Target, a P-II family nitrogen regulator from Methanoregula (possibly one domain of it): MKMIWAMIRPESVQPVITELDNAGICGMTRIKGTGFSRDLGVTPGNIQNPEIPKEILMIVVPDAEVAKAVMLIRTAAKSGPKNIAEGGMIDYGNIFVTYVEESFPIRTAGKTGGILKI

Starting binder, a 126-residue nanobody: EVQLVESGGGLVQPGGSLRLSCAASGRKISDLDMAWFRQAPGQEREFVAGIIADDGTILYADSVRGRFTNSRDNSKNTLYLQMNSLRAEDTAVYYCAALVFDWDPGTGFNRISIYWGQGTLVTVSS

Computed backbone of the complex, before any changes:
Amino acid sequence: MKMIWAMIRPESVQPVITELDNAGICGMTRIKGTGFSRDLGVTPGNIQNPEIPKEILMIVVPDAEVAKAVMLIRTAAKSGPKNIAEGGMIDYGNIFVTYVEESFPIRTAGKTGGILKI
Amino acid sequence: EVQLVESGGGLVQPGGSLRLSCAASGRKISDLDMAWFRQAPGQEREFVAGIIADDGTILYADSVRGRFTNSRDNSKNTLYLQMNSLRAEDTAVYYCAALVFDWDPGTGFNRISIYWGQGTLVTVSS
Repeated sequence: MKMIWAMIRPESVQPVITELDNAGICGMTRIKGTGFSRDLGVTPGNIQNPEIPKEILMIVVPDAEVAKAVMLIRTAAKSGPKNIAEGGMIDYGNIFVTYVEESFPIRTAGKTGGILKI
Repeated sequence: EVQLVESGGGLVQPGGSLRLSCAASGRKISDLDMAWFRQAPGQEREFVAGIIADDGTILYADSVRGRFTNSRDNSKNTLYLQMNSLRAEDTAVYYCAALVFDWDPGTGFNRISIYWGQGTLVTVSS
């Protein structure tokens, strides 16, 4: 299994969730936060990289689904108006894929010694 | 608005090679996120390979990585899939797809539209 970490713009979150759900890729966790972006502007004194809203989707998928999930996220994350900043770059975000060594459900065993396996 | 036509399928022995072509019309493939999917009898359609228009990033399903090469020729408006070291489990109908994301903040439309070709059959058997 792999964990996909989609660090995307807040306005891209719903389009991405929709397309993953349509493809049968569910079971994602959404984390709101802030991050620094590459500098696309100039401020007094050349201080750059203000904190901007970002969101992270954490998605566990089978190895066979990783490439499809990555393509769907990349296509959908470009949603919204074309916000070409001065200098020609748009920070759509990043996708990281990590190995998931083990997964343990928090569920308590139900009956006599029964253990739920995944 | 996009039309896709696959060709190059056929019968091949295990270990053999085929090259699939997907000719596009209506739009430049340099502007399109494109993919290959395949469907074996009695199975769901599965992703094989993709190419991202913006930076040309190429994505492969694990089952084909190292054996298949996805590429495009923008001057011919054609996507290619070079399939090497073919195996019996590669037998399927192969589809070319163009992925177009439409965004309209006024209506909330936020769905990928997928334009499919008709498919080309690849049979791998001795």

The site was a mostly helical face of the target, spanning Gln14 to Asn22 and Asp63 to Gly80. It offered hydrophobic surface around Met71, positive charge at Arg74 and Lys78, and negative charge at Glu19. Both chains are numbered sequentially, without an antibody numbering scheme. All structures and outcomes here were computed, and only experiments could confirm them.

## Variant 1

Gly50Phe + Thr57Ile + Phe101Ile altered the starting nanobody's CDR2 and CDR3. Gly50 had grazed target Met71, Thr57 had hydrogen-bonded to target Arg74, and Phe101 had rested on target Pro15, Ala76 and Ser79.

The variant ranked far lower, with no reliable pose. Crowding at position 50 or loss of the threonine hydroxyl may have contributed.

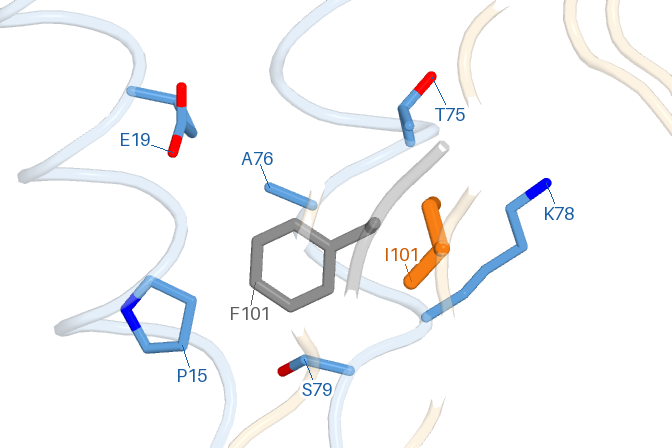
Phe101Ile overlaid on the earlier pose near target Pro15, Ala76 and Ser79, with the old side chain gray, the new one orange and target residues blue. Throughout, dashed lines are the polar contacts of just the one model drawn; some don't hold up in repeat predictions, and the text doesn't count them.

## Variant 2

Asp33Ser + Leu99Phe + Phe101Ala included a change in CDR1, where Asp33 had formed a hydrogen bond to target Thr75 and a salt bridge to target Lys78. Leu99 had lain against target Met71, and Phe101 against Pro15, Ala76 and Ser79.

This was a much poorer predicted binder and could not be placed confidently. Serine cannot form a salt bridge, although the hydrophobic substitutions could also have been responsible.

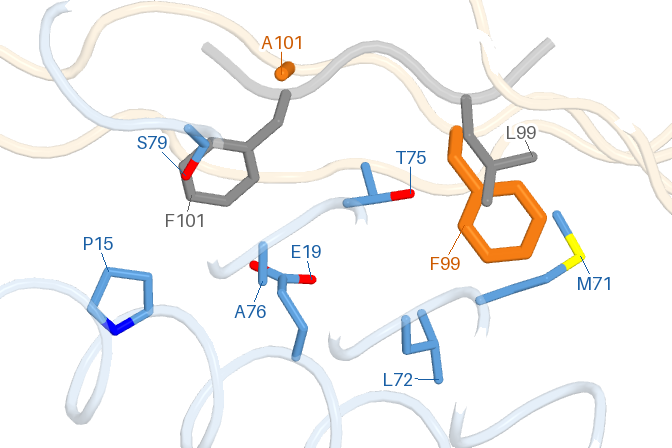
Phe101Ala and Leu99Phe near target Pro15, Met71, Ala76 and Ser79.

## Variant 3

Leu59Pro + Leu99Glu replaced leucines in CDR2 and CDR3. Both had touched target Met71, and Leu59 had also reached Val70.

The modelled interaction got far weaker, leaving the pose uncertain. Proline may have distorted the CDR2 strand, and glutamate is a poor chemical match for methionine.

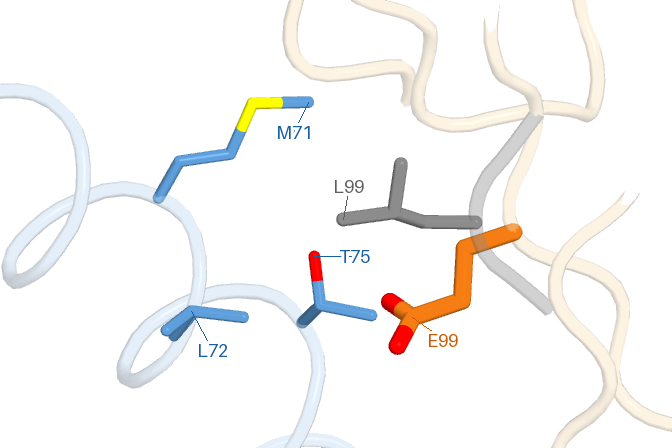
Leu99Glu overlaid on the earlier pose beside target Met71, Leu72 and Thr75.

## Variant 4

Thr57Asp + Leu59Tyr changed CDR2 residues that had contacted target Arg74 and the target's Val70/Met71 patch, respectively.

The pair ranked far lower, and no dependable pose emerged. An acid near Arg74 might seem complementary, but it may have been badly placed, or tyrosine may have been too large for the leucine's space.

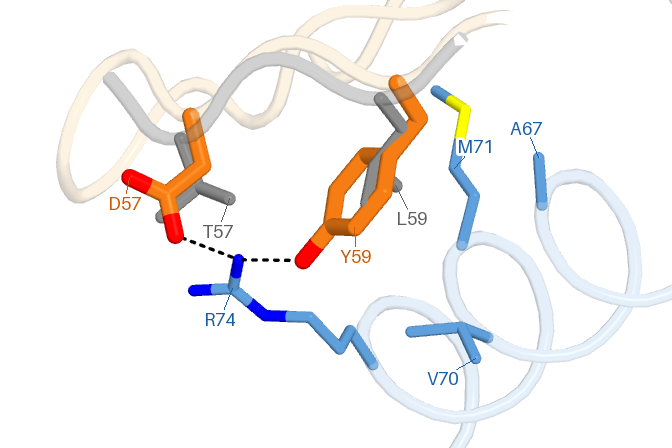
Leu59Tyr and Thr57Asp near target Val70, Met71 and Arg74.

## Variant 5

Asp54Ser + Asp55Tyr neutralized CDR2 acids that had paired with target Lys78 and Arg74, respectively.

Predicted binding got much weaker, with no convincing placement. Lost charge complementarity was the likely reason, though neither acid was tested alone.

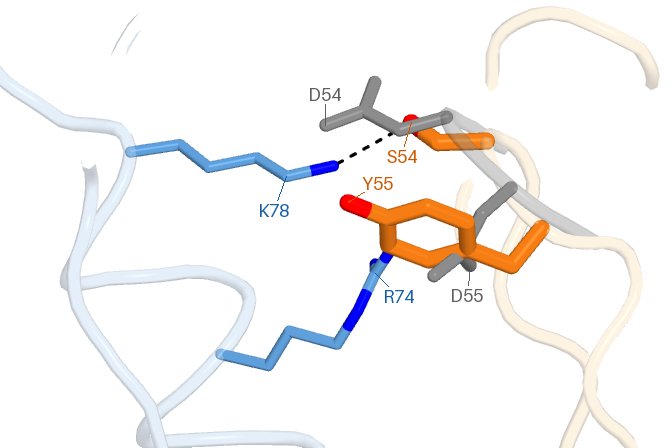
Asp54Ser and Asp55Tyr beside target Arg74 and Lys78.

## Variant 6

In Leu32Ile + Ile52Asp + Phe109His, only Ile52 in CDR2 had been a steady contact, lying against target Met71 and Arg74. Leu32 sat in CDR1 and Phe109 in CDR3.

The result was a better predicted binder and became the working design. Asp52 formed salt bridges with target Arg74 and Lys78, while Ile32 and His109 made no lasting contact. Target Met71 exchanged the binder's Ala35 and Leu99 for Asp33. The added charge pairing plausibly helped, but the three substitutions were not separated.

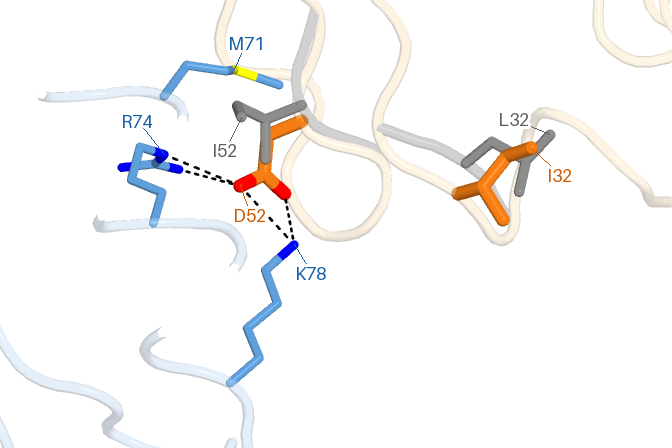
Ile52Asp and Leu32Ile with target Met71, Arg74 and Lys78.

## Variant 7

Lys28Pro + Asn110Tyr changed a CDR1 residue with no steady contact and a CDR3 residue that had touched target Pro15 and Ser79.

The modelled interaction got stronger, and both were carried forward. Pro28 stayed off the target and Tyr110 only brushed target Glu19, but the binder's Arg111 gained a salt bridge to that glutamate. The benefit may therefore have been indirect, through loop shape.

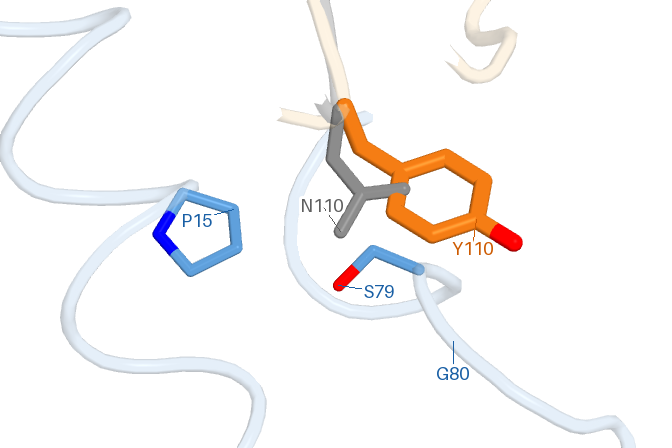
Asn110Tyr near target Pro15, Ser79 and Gly80.

## Variant 8

Gly50Arg + Ile51Val + Phe101Leu altered CDR2 residues that had grazed target Met71, along with the ring resting on target Pro15, Ala76 and Ser79.

This variant ranked far below the working design. Arg50 hydrogen-bonded to target Thr75 and the Met71 backbone, but brought positive charge close to target Arg74 and Lys78. Val51 made no steady contact, Leu101 lay against target Thr75 and Lys78, and the binder's Thr57 lost its hydrogen bond. Repulsion may have outweighed the new contacts.

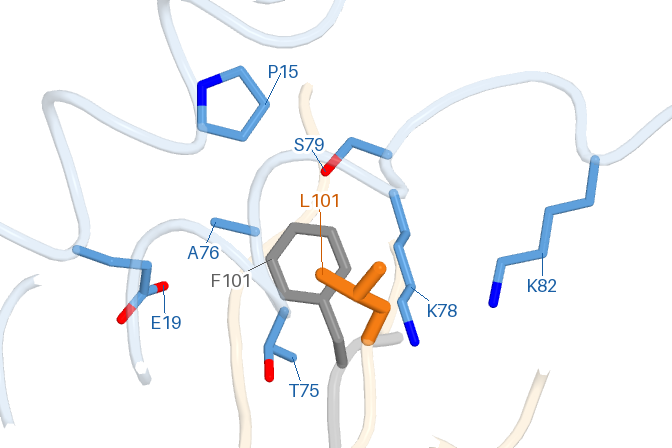
Phe101Leu among target Pro15, Thr75, Ala76, Lys78 and Ser79.

## Variant 9

Ile114Phe enlarged a CDR3 residue that had no steady hold on the target.

The ranking was essentially unchanged, and isoleucine stayed. The ring skimmed target Leu72 while the binder's Arg111 lost contact with target Thr18, suggesting little net gain.

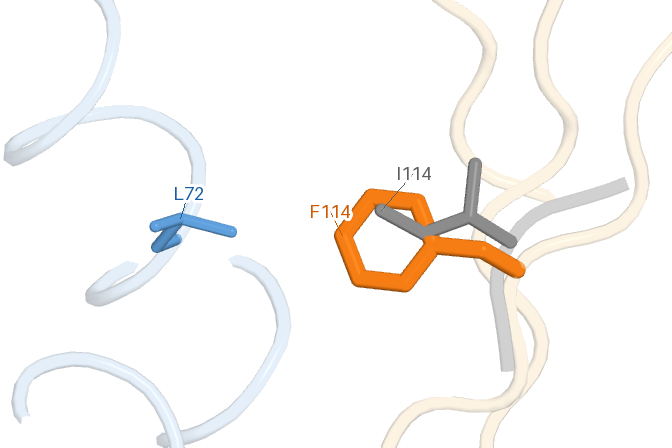
Ile114Phe beside target Leu72.

## Variant 10

Asp52Glu + Ile112Ala lengthened the acid bridging target Arg74 and Lys78 and shortened a CDR3 residue lying on target Glu19 and Thr75. Ile112's backbone had also hydrogen-bonded to Glu19.

A far poorer predicted binder resulted, without a trustworthy pose. Since the charge was preserved, the acid's reach or the lost isoleucine packing probably mattered.

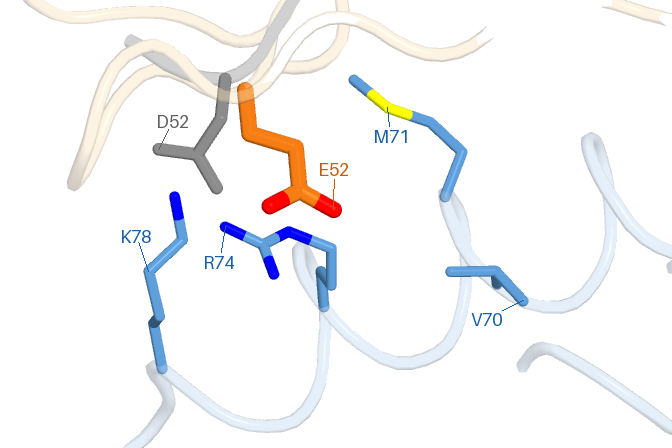
Asp52Glu overlaid on the earlier pose near target Arg74 and Lys78.

## Variant 11

Asp33Glu added a methylene to the CDR1 acid that had nestled against target Met71, hydrogen-bonded to Thr75 and paired with Lys78.

That alone made the modelled interaction far weaker and the pose unreliable. The position apparently needed aspartate's short reach, as charge by itself was not enough.

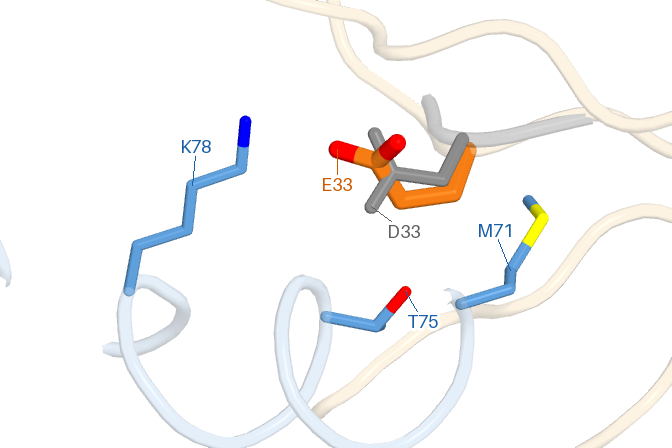
Asp33Glu near target Met71, Thr75 and Lys78.

## Variant 12

Asp33Glu + Asp54Tyr repeated that lengthening and removed a CDR2 acid. Both aspartates had formed salt bridges to target Lys78.

It too ranked far lower and lacked a confident pose. Asp33Glu had done as much alone, so the tyrosine's own effect remained unknown.

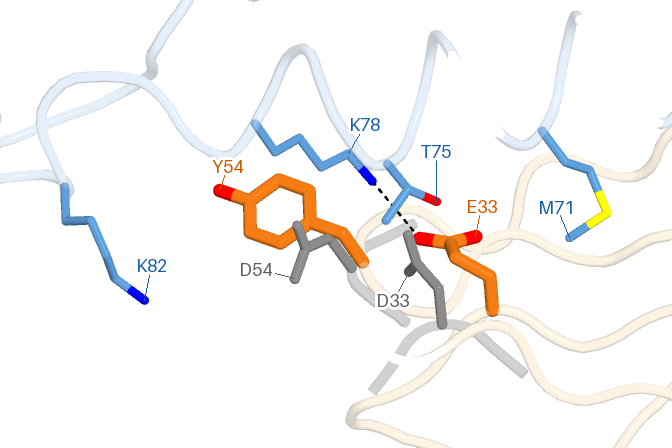
Asp33Glu and Asp54Tyr near target Thr75 and Lys78.

## Variant 13

Phe101Pro replaced the CDR3 ring that had covered target Pro15, Ala76 and Ser79.

The modelled interaction got stronger, making this the working design. Pro101 kept only the Ser79 contact, but the binder's His109 reached target Gln14 and Pro15, and its Leu99 met target Thr75. Proline's backbone constraint may have favored a better-fitting loop. Earlier replacements here had all come with other substitutions, so size and rigidity could not be told apart.

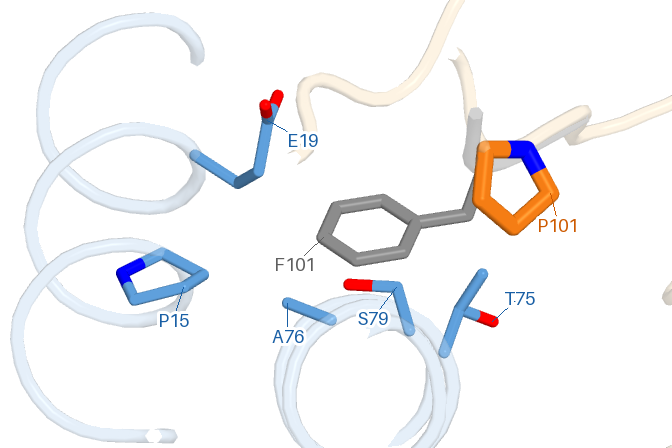
Phe101Pro near target Pro15, Ala76 and Ser79.

## Variant 14

Asp52Ile + Pro101Val + Arg111Lys changed the acid paired with target Arg74 and Lys78, the proline on target Ser79, and the arginine that had touched target Thr18 and bridged to Glu19.

This was a poorer predicted binder. Ile52 returned to target Met71 and Arg74, Val101 met Thr75 and Lys78, and Lys111 only grazed Ser79. Losing salt bridges on both helices probably contributed, as may the loss of proline.

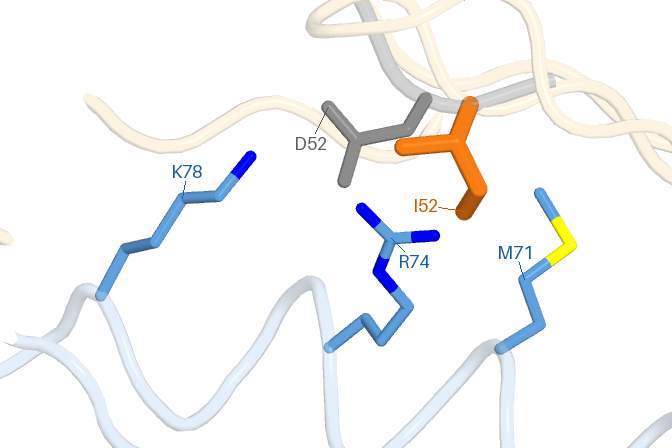
Asp52Ile beside target Met71, Arg74 and Lys78.

## Variant 15

Val100Leu enlarged a CDR3 residue with no stable target contact.

Predicted binding stayed about level, and valine was retained. Leucine also remained clear of the target, which likely explains the tolerance.

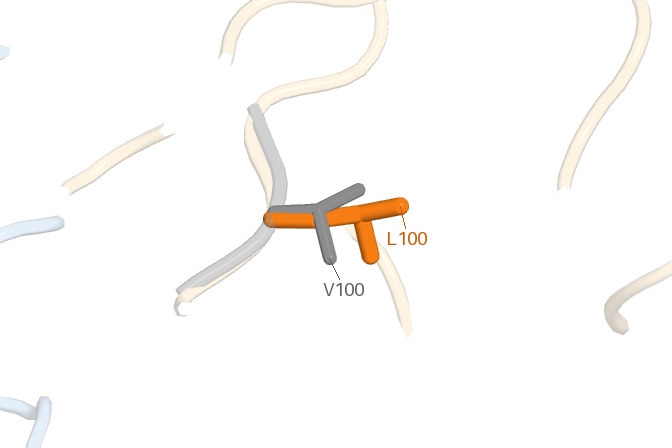
Val100Leu, with no target residue close enough to be drawn.

## Variant 16

Ile114Phe was tried again, now alongside Pro101, with the isoleucine still making no steady contact.

It ranked about the same and was not adopted. This time the ring settled against target Leu72, but that contact appeared to add little.

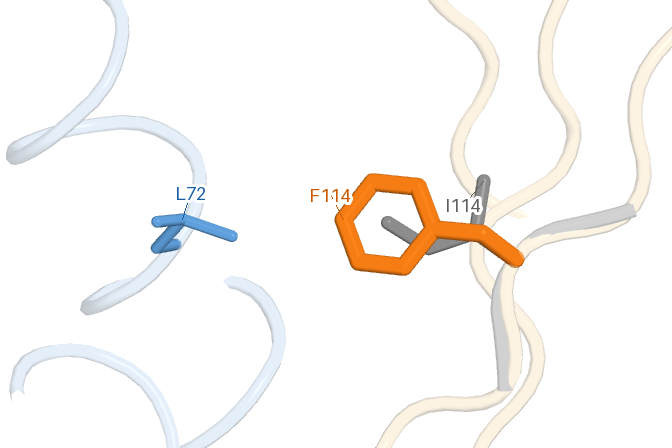
Ile114Phe next to target Leu72.

## Variant 17

Thr57Phe + Arg111Tyr put aromatic rings in place of the threonine hydrogen-bonded to target Arg74 and the arginine touching target Thr18 and paired with Glu19.

The modelled interaction got weaker. Phe57 lay on Arg74 without a hydrogen bond, Tyr111 only brushed Glu19, and the binder's His109 lost its hold on target Pro15 and Thr18. The rings apparently could not make up for those polar interactions.

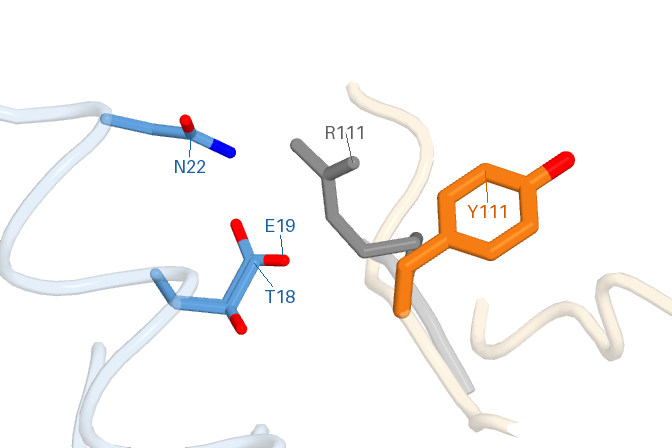
Arg111Tyr near target Thr18, Glu19 and Asn22.

## The resulting design

Variant 13 was the best overall, carrying Lys28Pro + Leu32Ile + Ile52Asp + Phe101Pro + Phe109His + Asn110Tyr. It ranked far higher than the start, with a moderately confident predicted interface.

Final sequence: EVQLVESGGGLVQPGGSLRLSCAASGRPISDIDMAWFRQAPGQEREFVAGIDADDGTILYADSVRGRFTNSRDNSKNTLYLQMNSLRAEDTAVYYCAALVPDWDPGTGHYRISIYWGQGTLVTVSS

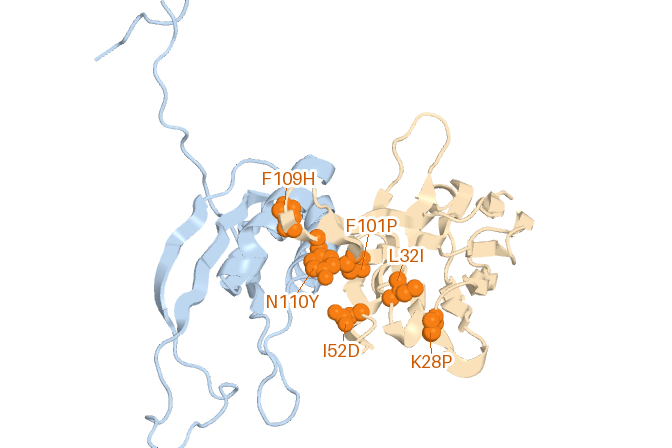
The final complex, with the target pale blue, the binder pale orange and side chains that differ from the start as orange spheres.

## What this target wants

The predictions favored short acids at binder positions 33, 52, 54 and 55, facing target Arg74 and Lys78, with Thr57 supplying a hydrogen bond to Arg74. The evidence was clearest for Asp33, where even glutamate was poorly tolerated. Beside this cluster, the binder's framework Phe47 and CDR2 Leu59 provided hydrophobic cover for target Met71 and its neighbors.

In CDR3, the predictions favored proline at 101, the only gain traced to a single substitution. The best design also placed His109 against target Gln14, Pro15 and Thr18, Tyr110 against Ser79 and Gly80, and Arg111 and Ile112 against Glu19, through a salt bridge, packing and a backbone hydrogen bond.

Combinations to avoid, by these predictions, were those adding bulk or positive charge at binder position 50, removing the acids, or replacing Thr57, Leu59, Leu99, Arg111 or Ile112, although none of those changes was isolated. Larger hydrophobic side chains at 100 and 114 brought no clear predicted benefit.